The target is a peptidyl-prolyl cis-trans isomerase: MSTVKNGSSVKVHYRGTLNDGTEFDSSYERGETLDFQVGTGQMIPGFDSGVVGMTAGETKTITIEPEMGYGNVNPQAITEVAKTQFPDDFDFAIGATVHGQGPQGPIMAKILAENPDTIQLDFNHPLAGETLTFEVEMVEIS

The starting nanobody, numbered sequentially along its chain: QVQLVESGGGLVQAEGSLRLSCLVSGDISSLAIMGWYRQAPGKQREFVARIGSNGSPEYADSVRGRFTISKDNSKKTLYLQMGSLQPEDTAVYYCRLTGVRIYWGQGTQVTVSS

Computed backbone of the complex, before any changes:
């Protein structure tokens, strides 16, 4: 019985979900396995380490905390922006994504709050602070 | 599969500028983080800059204010505009794309003469 160890070449299927159950990524949607060599830095660390010990045909749930995934929330990436920087009829819906031009090119942020003259925007990566849940199916170990 | 090809490296005088490009081929996650790393002779590869799927940049302290990362999603190209270059910026610069899987380019040499 072959088990995954550092150095193993593997083919997996996976489905990734956020804390609220929202699916953010899936190999099944792309119609092909994710193929990599374990322990060589080809995958984010939490995913890479999480498949160690699996056997072919096994399905395993891997939970990856933010520090091992896409990072913790950076409070300095949350900032106040004047409403005058937006069109007069702009809808400042809380939780909505805004697209704009930053000093360094195109940028997206999430609206966290609306104040009288400003809005609070979150410029963190969309998955910052999220615990990632992967359901992993081990298809092949070589 | 995803491939990353860097270009734009070369020899430049101190205080000069260079613009690096990284062309991405293949299907990439809309949530992928793209970035630049560098490795000077005899040193470990170190972080330079990254840009999230939302366009928000992050820089190493050593380059903040001098380098600008950007991307053009329609051209599938990542850029690093490097200004006020110093000899200590001499390194091979690597493009990196991080989804669940991590991809690296082959690197492009940047040499800053004094």
């Amino acid at each position: 019985m072959s088990t995954v160890k550092n150095g193993s070449s593997v083919k997996v299927h996976y489905r990734g979900t956020l804390n609220d159950g929202t699916e953010f990524d899936s190999s099944y949607e792309r119609g092909e396995t994710l193929d990599f060599q374990v322990g060589t830095g080809q995958m984010i660390p939490g995913f890479d380490s999480g498949v160690v010990g699996m056997t072919a045909g096994e399905t395993k749930t891997i939970t990856i905390e933010p520090e091992m995934g896409y990072g913790n929330v950076n409070p300095q990436a949350i900032t106040e922006v004047a409403k005058t920087q937006f069109p007069d009829d702009f809808d400042f819906a809380i939780g909505a994504t805004v697209h704009g031009q930053g000093p360094q090119g195109p940028i997206m942020a999430k609206i966290l709050a609306e104040n009288p003259d400003t809005i609070q925007l979150d410029f963190n990566h969309p998955l910052a602070g999220e615990t990632l849940t992967f359901e992993v199916e081990m298809v092949e170990i070589s | 599969q995803v491939q990353l090809v860097e270009s734009g490296g070369g020899l430049v005088q101190a205080e000069g500028s260079l613009r690096l490009s990284c062309l991405v081929s293949g299907d990439i996650s809309s949530l992928a983080i793209m970035g630049w790393y560098r490795q000077a002779p005899g040193k470990q590869r170190e972080f330079v800059a990254r840009i999230g799927s939302n366009g928000s940049p992050e820089y190493a302290d050593s380059v903040r204010g001098r380098f600008t990362i950007s991307k053009d999603n329609s051209k599938k190209t990542l850029y690093l505009q490097m200004g006020s270059l110093q000899p200590e910026d001499t390194a091979v610069y690597y493009c990196r794309l991080t989804g669940v899987r991590i991809y690296w380019g082959q690197g492009t040499q940047v040499t800053v003469s004094s």

All structures and binding outcomes here were computed predictions, and none came from an experiment.

Round 1 made two binder mutations, I33V in CDR1 and S53N in CDR2. I33 rested against the target's Y70 and H125, while S53 only grazed its M108, H125 and P126. The variant scored far below the starting design and could not be placed reliably on the target. The shorter valine may have lost its reach to the two rings, or asparagine may have crowded its neighbours.

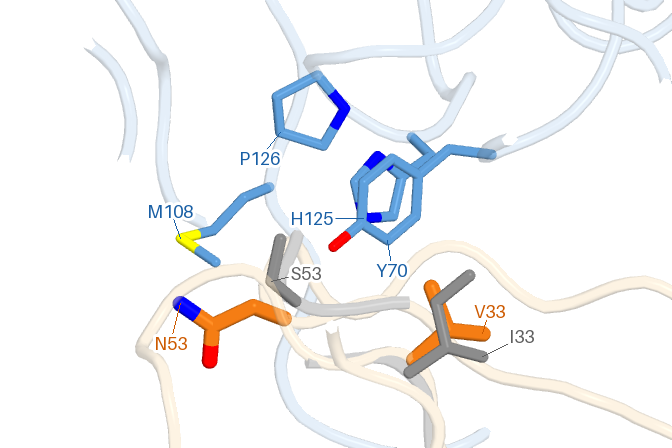
I33V and S53N near target Y70, M108, H125 and P126, with old side chains gray, new ones orange and target residues blue. Only one of the repeated predictions is pictured each time, with dashes for its possible hydrogen bonds; a bond that most other predictions lack is treated as absent in the text.

Round 2 combined G52Y and Y59F in CDR2, where G52 brushed the target's H125 and Y59 its Q104. The pair scored far below the starting design, with no dependable binding pose. A tyrosine ring might not have fitted where glycine sat, though the lost hydroxyl at 59 could also have mattered.

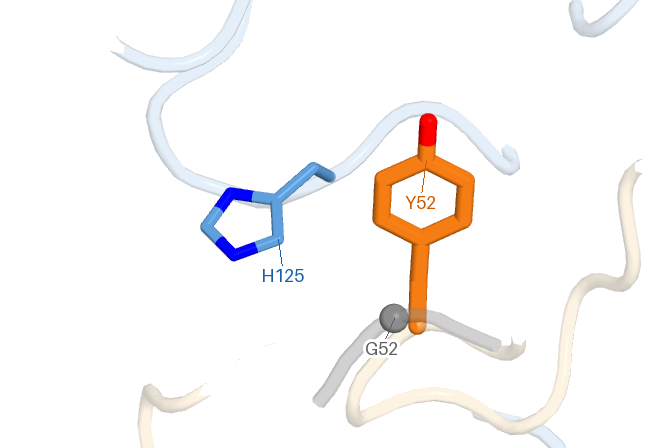
G52Y beside target H125, with the variant laid onto the earlier design's pose.

In round 3, the CDR3 mutation R101D replaced an arginine that lay along the target's L34 and M43 and hydrogen-bonded to the backbone of its D35. Alone, it left the variant far below the starting design and without a trustworthy pose. Aspartate was probably too short to cover those hydrophobic residues. It also could not donate the hydrogen bond, and it would have brought a negative charge near D35.

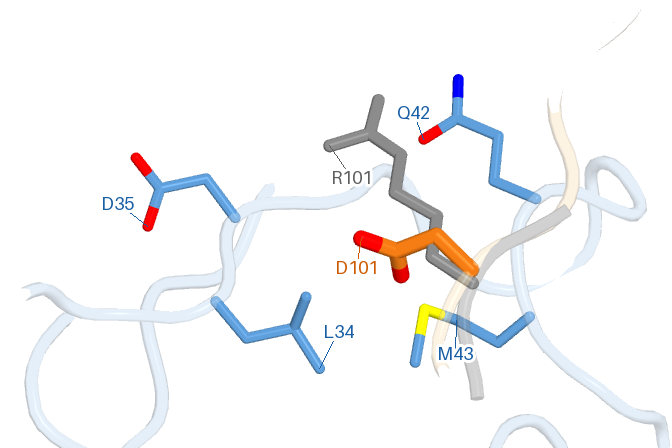
R101D with target L34, D35, Q42 and M43, the variant overlaid on the earlier design's pose.

Round 4 paired N54T with S56F in CDR2. N54 touched the target's M108 and P126 and hydrogen-bonded to the backbone of its M108, F123 and N124, while S56 also bonded to the F123 backbone. This variant scored above the starting design and became the working design.

T54 kept a backbone-to-backbone bond with target M108 and the bond to F123, leaning on both residues, and F56 settled against target A77 and F123. Elsewhere, binder E58 gained a hydrogen bond to target N74, and a backbone bond from binder K71 to target Q104 replaced a contact from binder T68. Burying more nonpolar surface plausibly outweighed the lost hydrogen bonds, but neither mutation was tested alone.

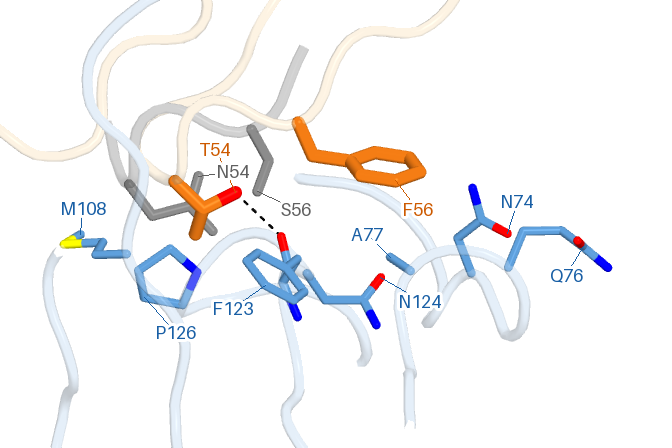
N54T and S56F among target N74, Q76, A77, M108, F123, N124 and P126.

Round 5 introduced L31D and T54Q. In CDR1, L31 nestled against the target's H125, P126 and L127, with its backbone bonded to H125, while T54 held target M108 and F123. The result scored far below the working design and yielded no reliable pose. A charge on that largely nonpolar patch was a likely cost, and the longer glutamine may have added another.

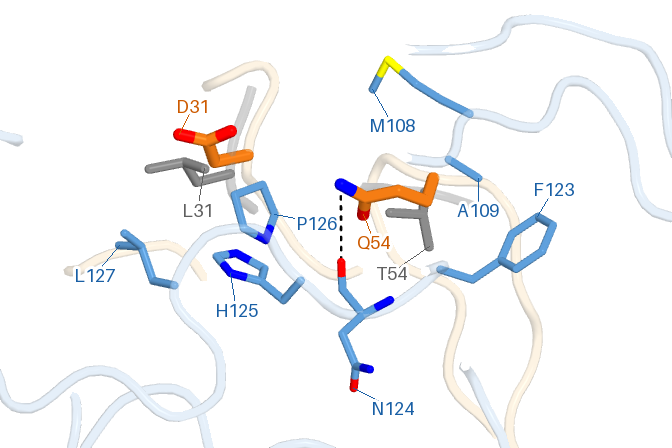
L31D and T54Q with target M108, A109 and F123 through L127.

Round 6 tried I33L, at a residue that now contacted only the target's H125. It scored about level with the working design and was not kept. Leucine reached target Y70 as well as H125, so a hydrophobic side chain of equal size seemed acceptable, although the extra contact brought no clear benefit.

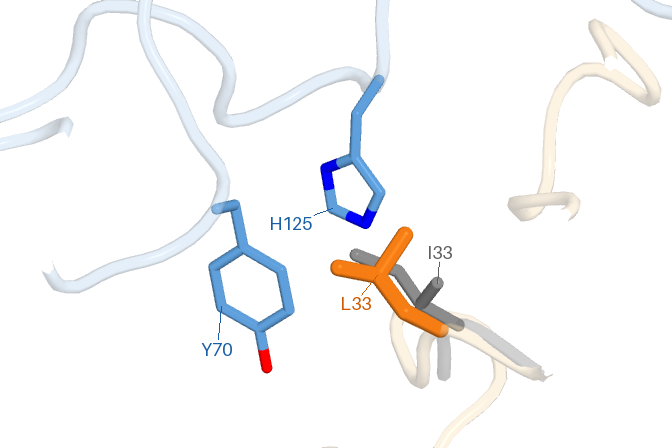
I33L next to target Y70 and H125.

S53G and F56Y came together in round 7. S53 skimmed the target's M108, H125 and P126, and F56 lay on its A77 and F123. The score was essentially unchanged, so the working design stayed. G53 retained only a faint contact with M108, while Y56 preserved the ring's contacts and added a hydrogen bond to the target's Q76 backbone. Either aromatic ring appeared to serve at 56.

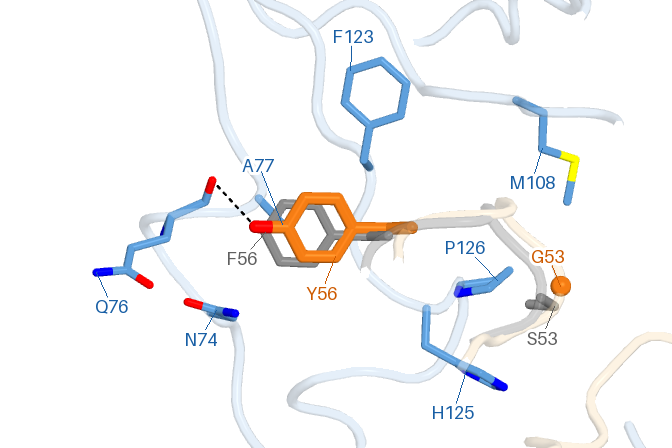
S53G and F56Y near target N74, Q76, A77, M108, F123, H125 and P126.

Round 8 made the single CDR3 mutation V100L. The valine sat against the target's M43, F47 and F134 and shared a backbone hydrogen bond with its I44. Leucine scored above the working design and was carried forward. It kept that bond and the contacts with F47 and F134, gave up M43, and reached target Y14, L34 and I44. One extra carbon probably let it fill this hydrophobic, aromatic-lined pocket more completely.

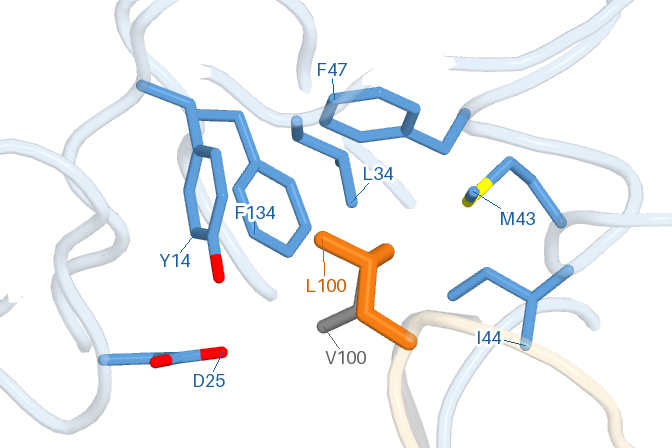
V100L amid target Y14, D25, L34, M43, I44, F47 and F134.

Next door, round 9 tested G99K, replacing a glycine that lightly touched the target's I44 and Y70. The variant scored neither clearly above nor clearly below the working design and was set aside. Lysine made the same marginal contacts, suggesting that its long side chain found room but no useful partner.

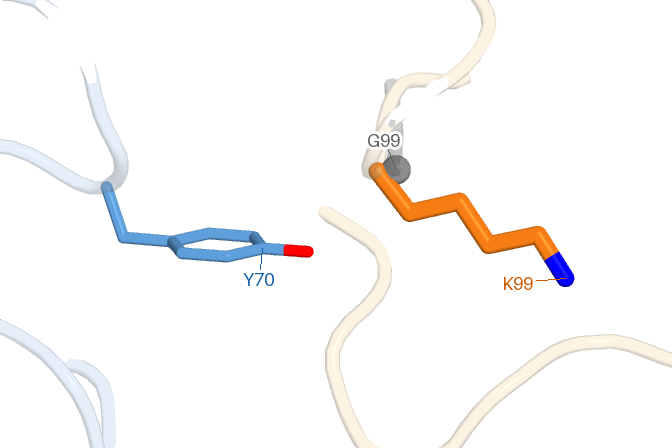
G99K beside target Y70.

Round 10 combined T54E, F56Y and L100F. T54 engaged the target's M108 and F123, F56 covered its Q76, A77 and F123, and L100 occupied the hydrophobic pocket. Together the mutations scored far below the working design.

E54 kept the backbone bond to target M108 and lay against F123, N124 and H125, but lost the M108 side contact and the hydrogen bond to F123. Y56 still met A77 and F123, and F100 added M43 to its pocket contacts. Because tyrosine at 56 had been tolerated in round 7, the likelier causes were glutamate facing backbone carbonyls or phenylalanine overfilling the pocket.

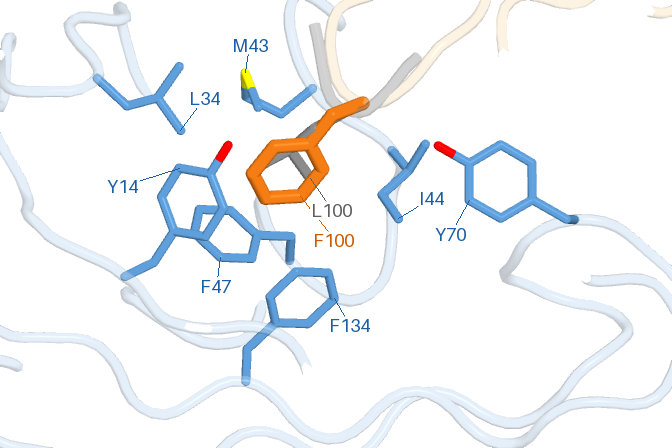
L100F with target Y14, L34, M43, I44, F47, Y70 and F134.

In round 11, G55N accompanied F56T. G55 just reached the target's P106 and I107, while the F56 ring spanned its Q76, A77 and F123. The pair scored below the working design. N55 gained a contact and a backbone-directed hydrogen bond with target P106, and binder I33 met target Y70 again. T56 touched F123 and bonded to its backbone but left Q76 and A77 uncovered. The new polar bonds may not have repaid the loss of the ring, or the loop may have needed glycine's flexibility.

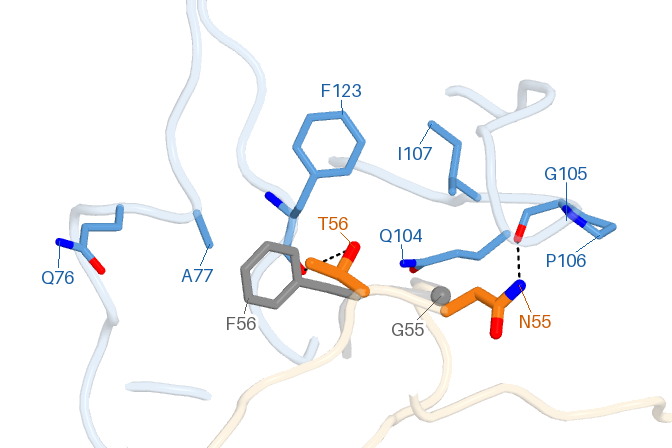
G55N and F56T near target Q76, A77, Q104 through I107, and F123.

Round 12 placed S30Y in CDR1, where serine had no consistent contact with the target. It scored on a par with the working design and was not adopted. The tyrosine only grazed target P126, presumably burying too little surface to matter.

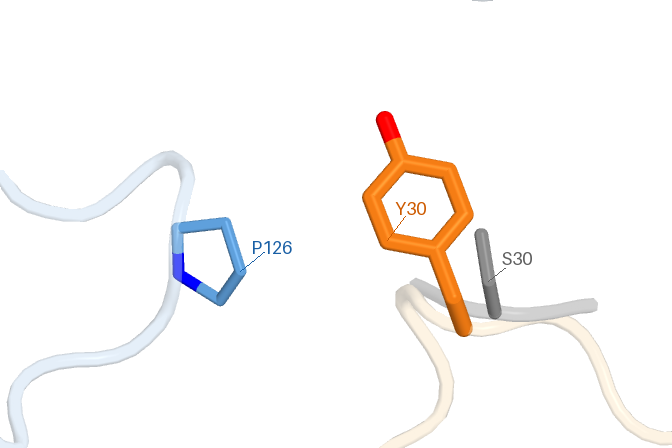
S30Y beside target P126.

Round 13 made L31M, G55E and E58N. L31 contacted the target's Y70, H125 and L127, G55 lay at the edge of its P106 and I107, and E58 hydrogen-bonded to its N74. Far below the working design was where this variant scored, and its pose was uncertain. A more flexible side chain at 31, a charge replacing glycine and a shorter reach at 58 were all possible causes that could not be separated.

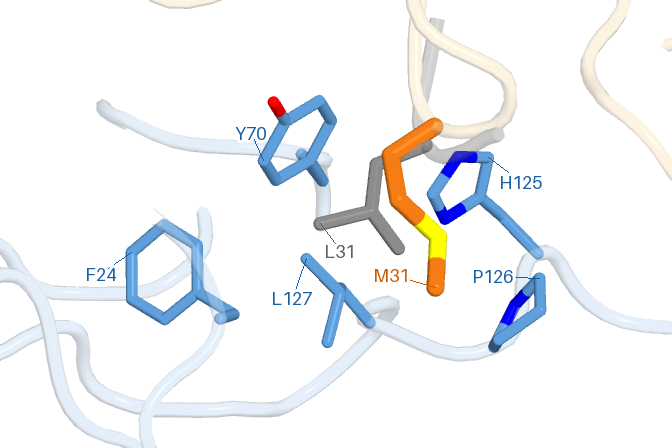
L31M among target F24, Y70, H125, P126 and L127.

Round 14 brought together S30Y, G52L and P57T. Neither S30 nor G52 had a lasting target contact, and P57 merely brushed the target's Q104. The combination scored above the working design and replaced it.

Y30 now rested on target P126 and L52 on target N124 and H125, while T57 stayed peripheral. Binder N73 also gained a contact with target P106, and binder L100 with target M43. Since S30Y alone had made no clear difference, the gain probably needed at least one CDR2 mutation. Leucine may have filled a gap that did not suit the bulkier tyrosine of round 2, and removing proline may have let the backbone adjust.

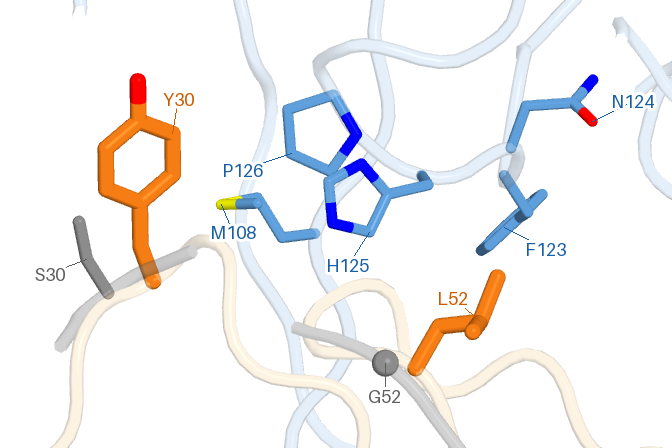
S30Y and G52L with target M108, F123, N124, H125 and P126.

Round 15 tested L31F, at the leucine lying against the target's H125, P126 and L127. It scored about the same as the working design, which was retained. F31 kept the backbone bond to H125 and the L127 contact, but traded its other contacts for target F24, D25 and Y70. Binder Y30, K71 and G99 gained interactions, while binder L52 lost target N124 and binder L100 lost target M43. These gains and losses seemed to cancel.

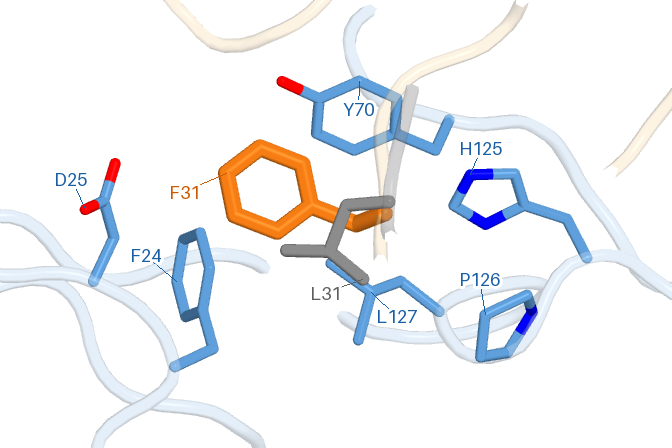
L31F near target F24, D25, Y70, H125, P126 and L127.

The best design overall came from round 14 and carried S30Y, G52L, N54T, S56F, P57T and V100L. It scored far above the start, with a confidently predicted interface.

Its sequence was: QVQLVESGGGLVQAEGSLRLSCLVSGDISYLAIMGWYRQAPGKQREFVARILSTGFTEYADSVRGRFTISKDNSKKTLYLQMGSLQPEDTAVYYCRLTGLRIYWGQGTQVTVSS

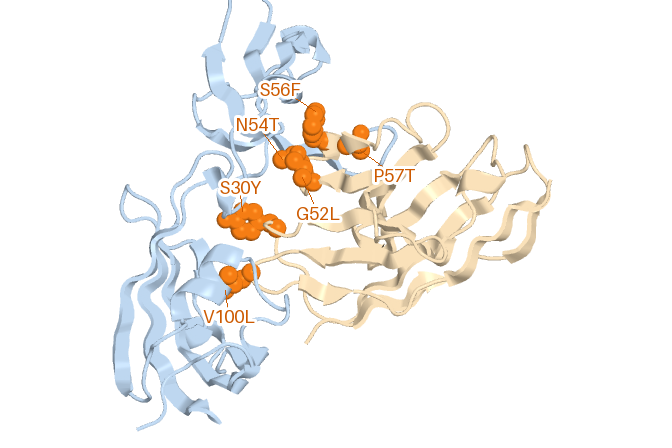
The final complex, with the target pale blue, the binder pale orange and side chains that differ from the start shown as orange spheres.

For this target, the predictions favored leucine at binder position 100, filling the pocket of target Y14, L34, M43, I44, F47 and F134. Beside it, binder R101 hydrogen-bonded to the target's D35 backbone and binder I102 paired its backbone with target Q42. Along target N124 to L127, the predictions favored sizeable hydrophobic binder residues: leucine or phenylalanine at 31, isoleucine or leucine at 33, and probably leucine at 52. They also favored a compact hydrogen-bonding residue such as threonine at binder position 54, against target M108 and F123, together with an aromatic ring at 56 over target A77 and F123.

The clearest thing to avoid, by prediction, was aspartate at binder position 101. Acidic residues at 31, 54 or 55, glutamine at 54, tyrosine at 52, phenylalanine at 100 and smaller side chains at 33 or 56 all appeared in lower-scoring variants, though only alongside other mutations, so each remained merely suspect. Adding contacts or hydrogen bonds did not by itself ensure better predicted binding.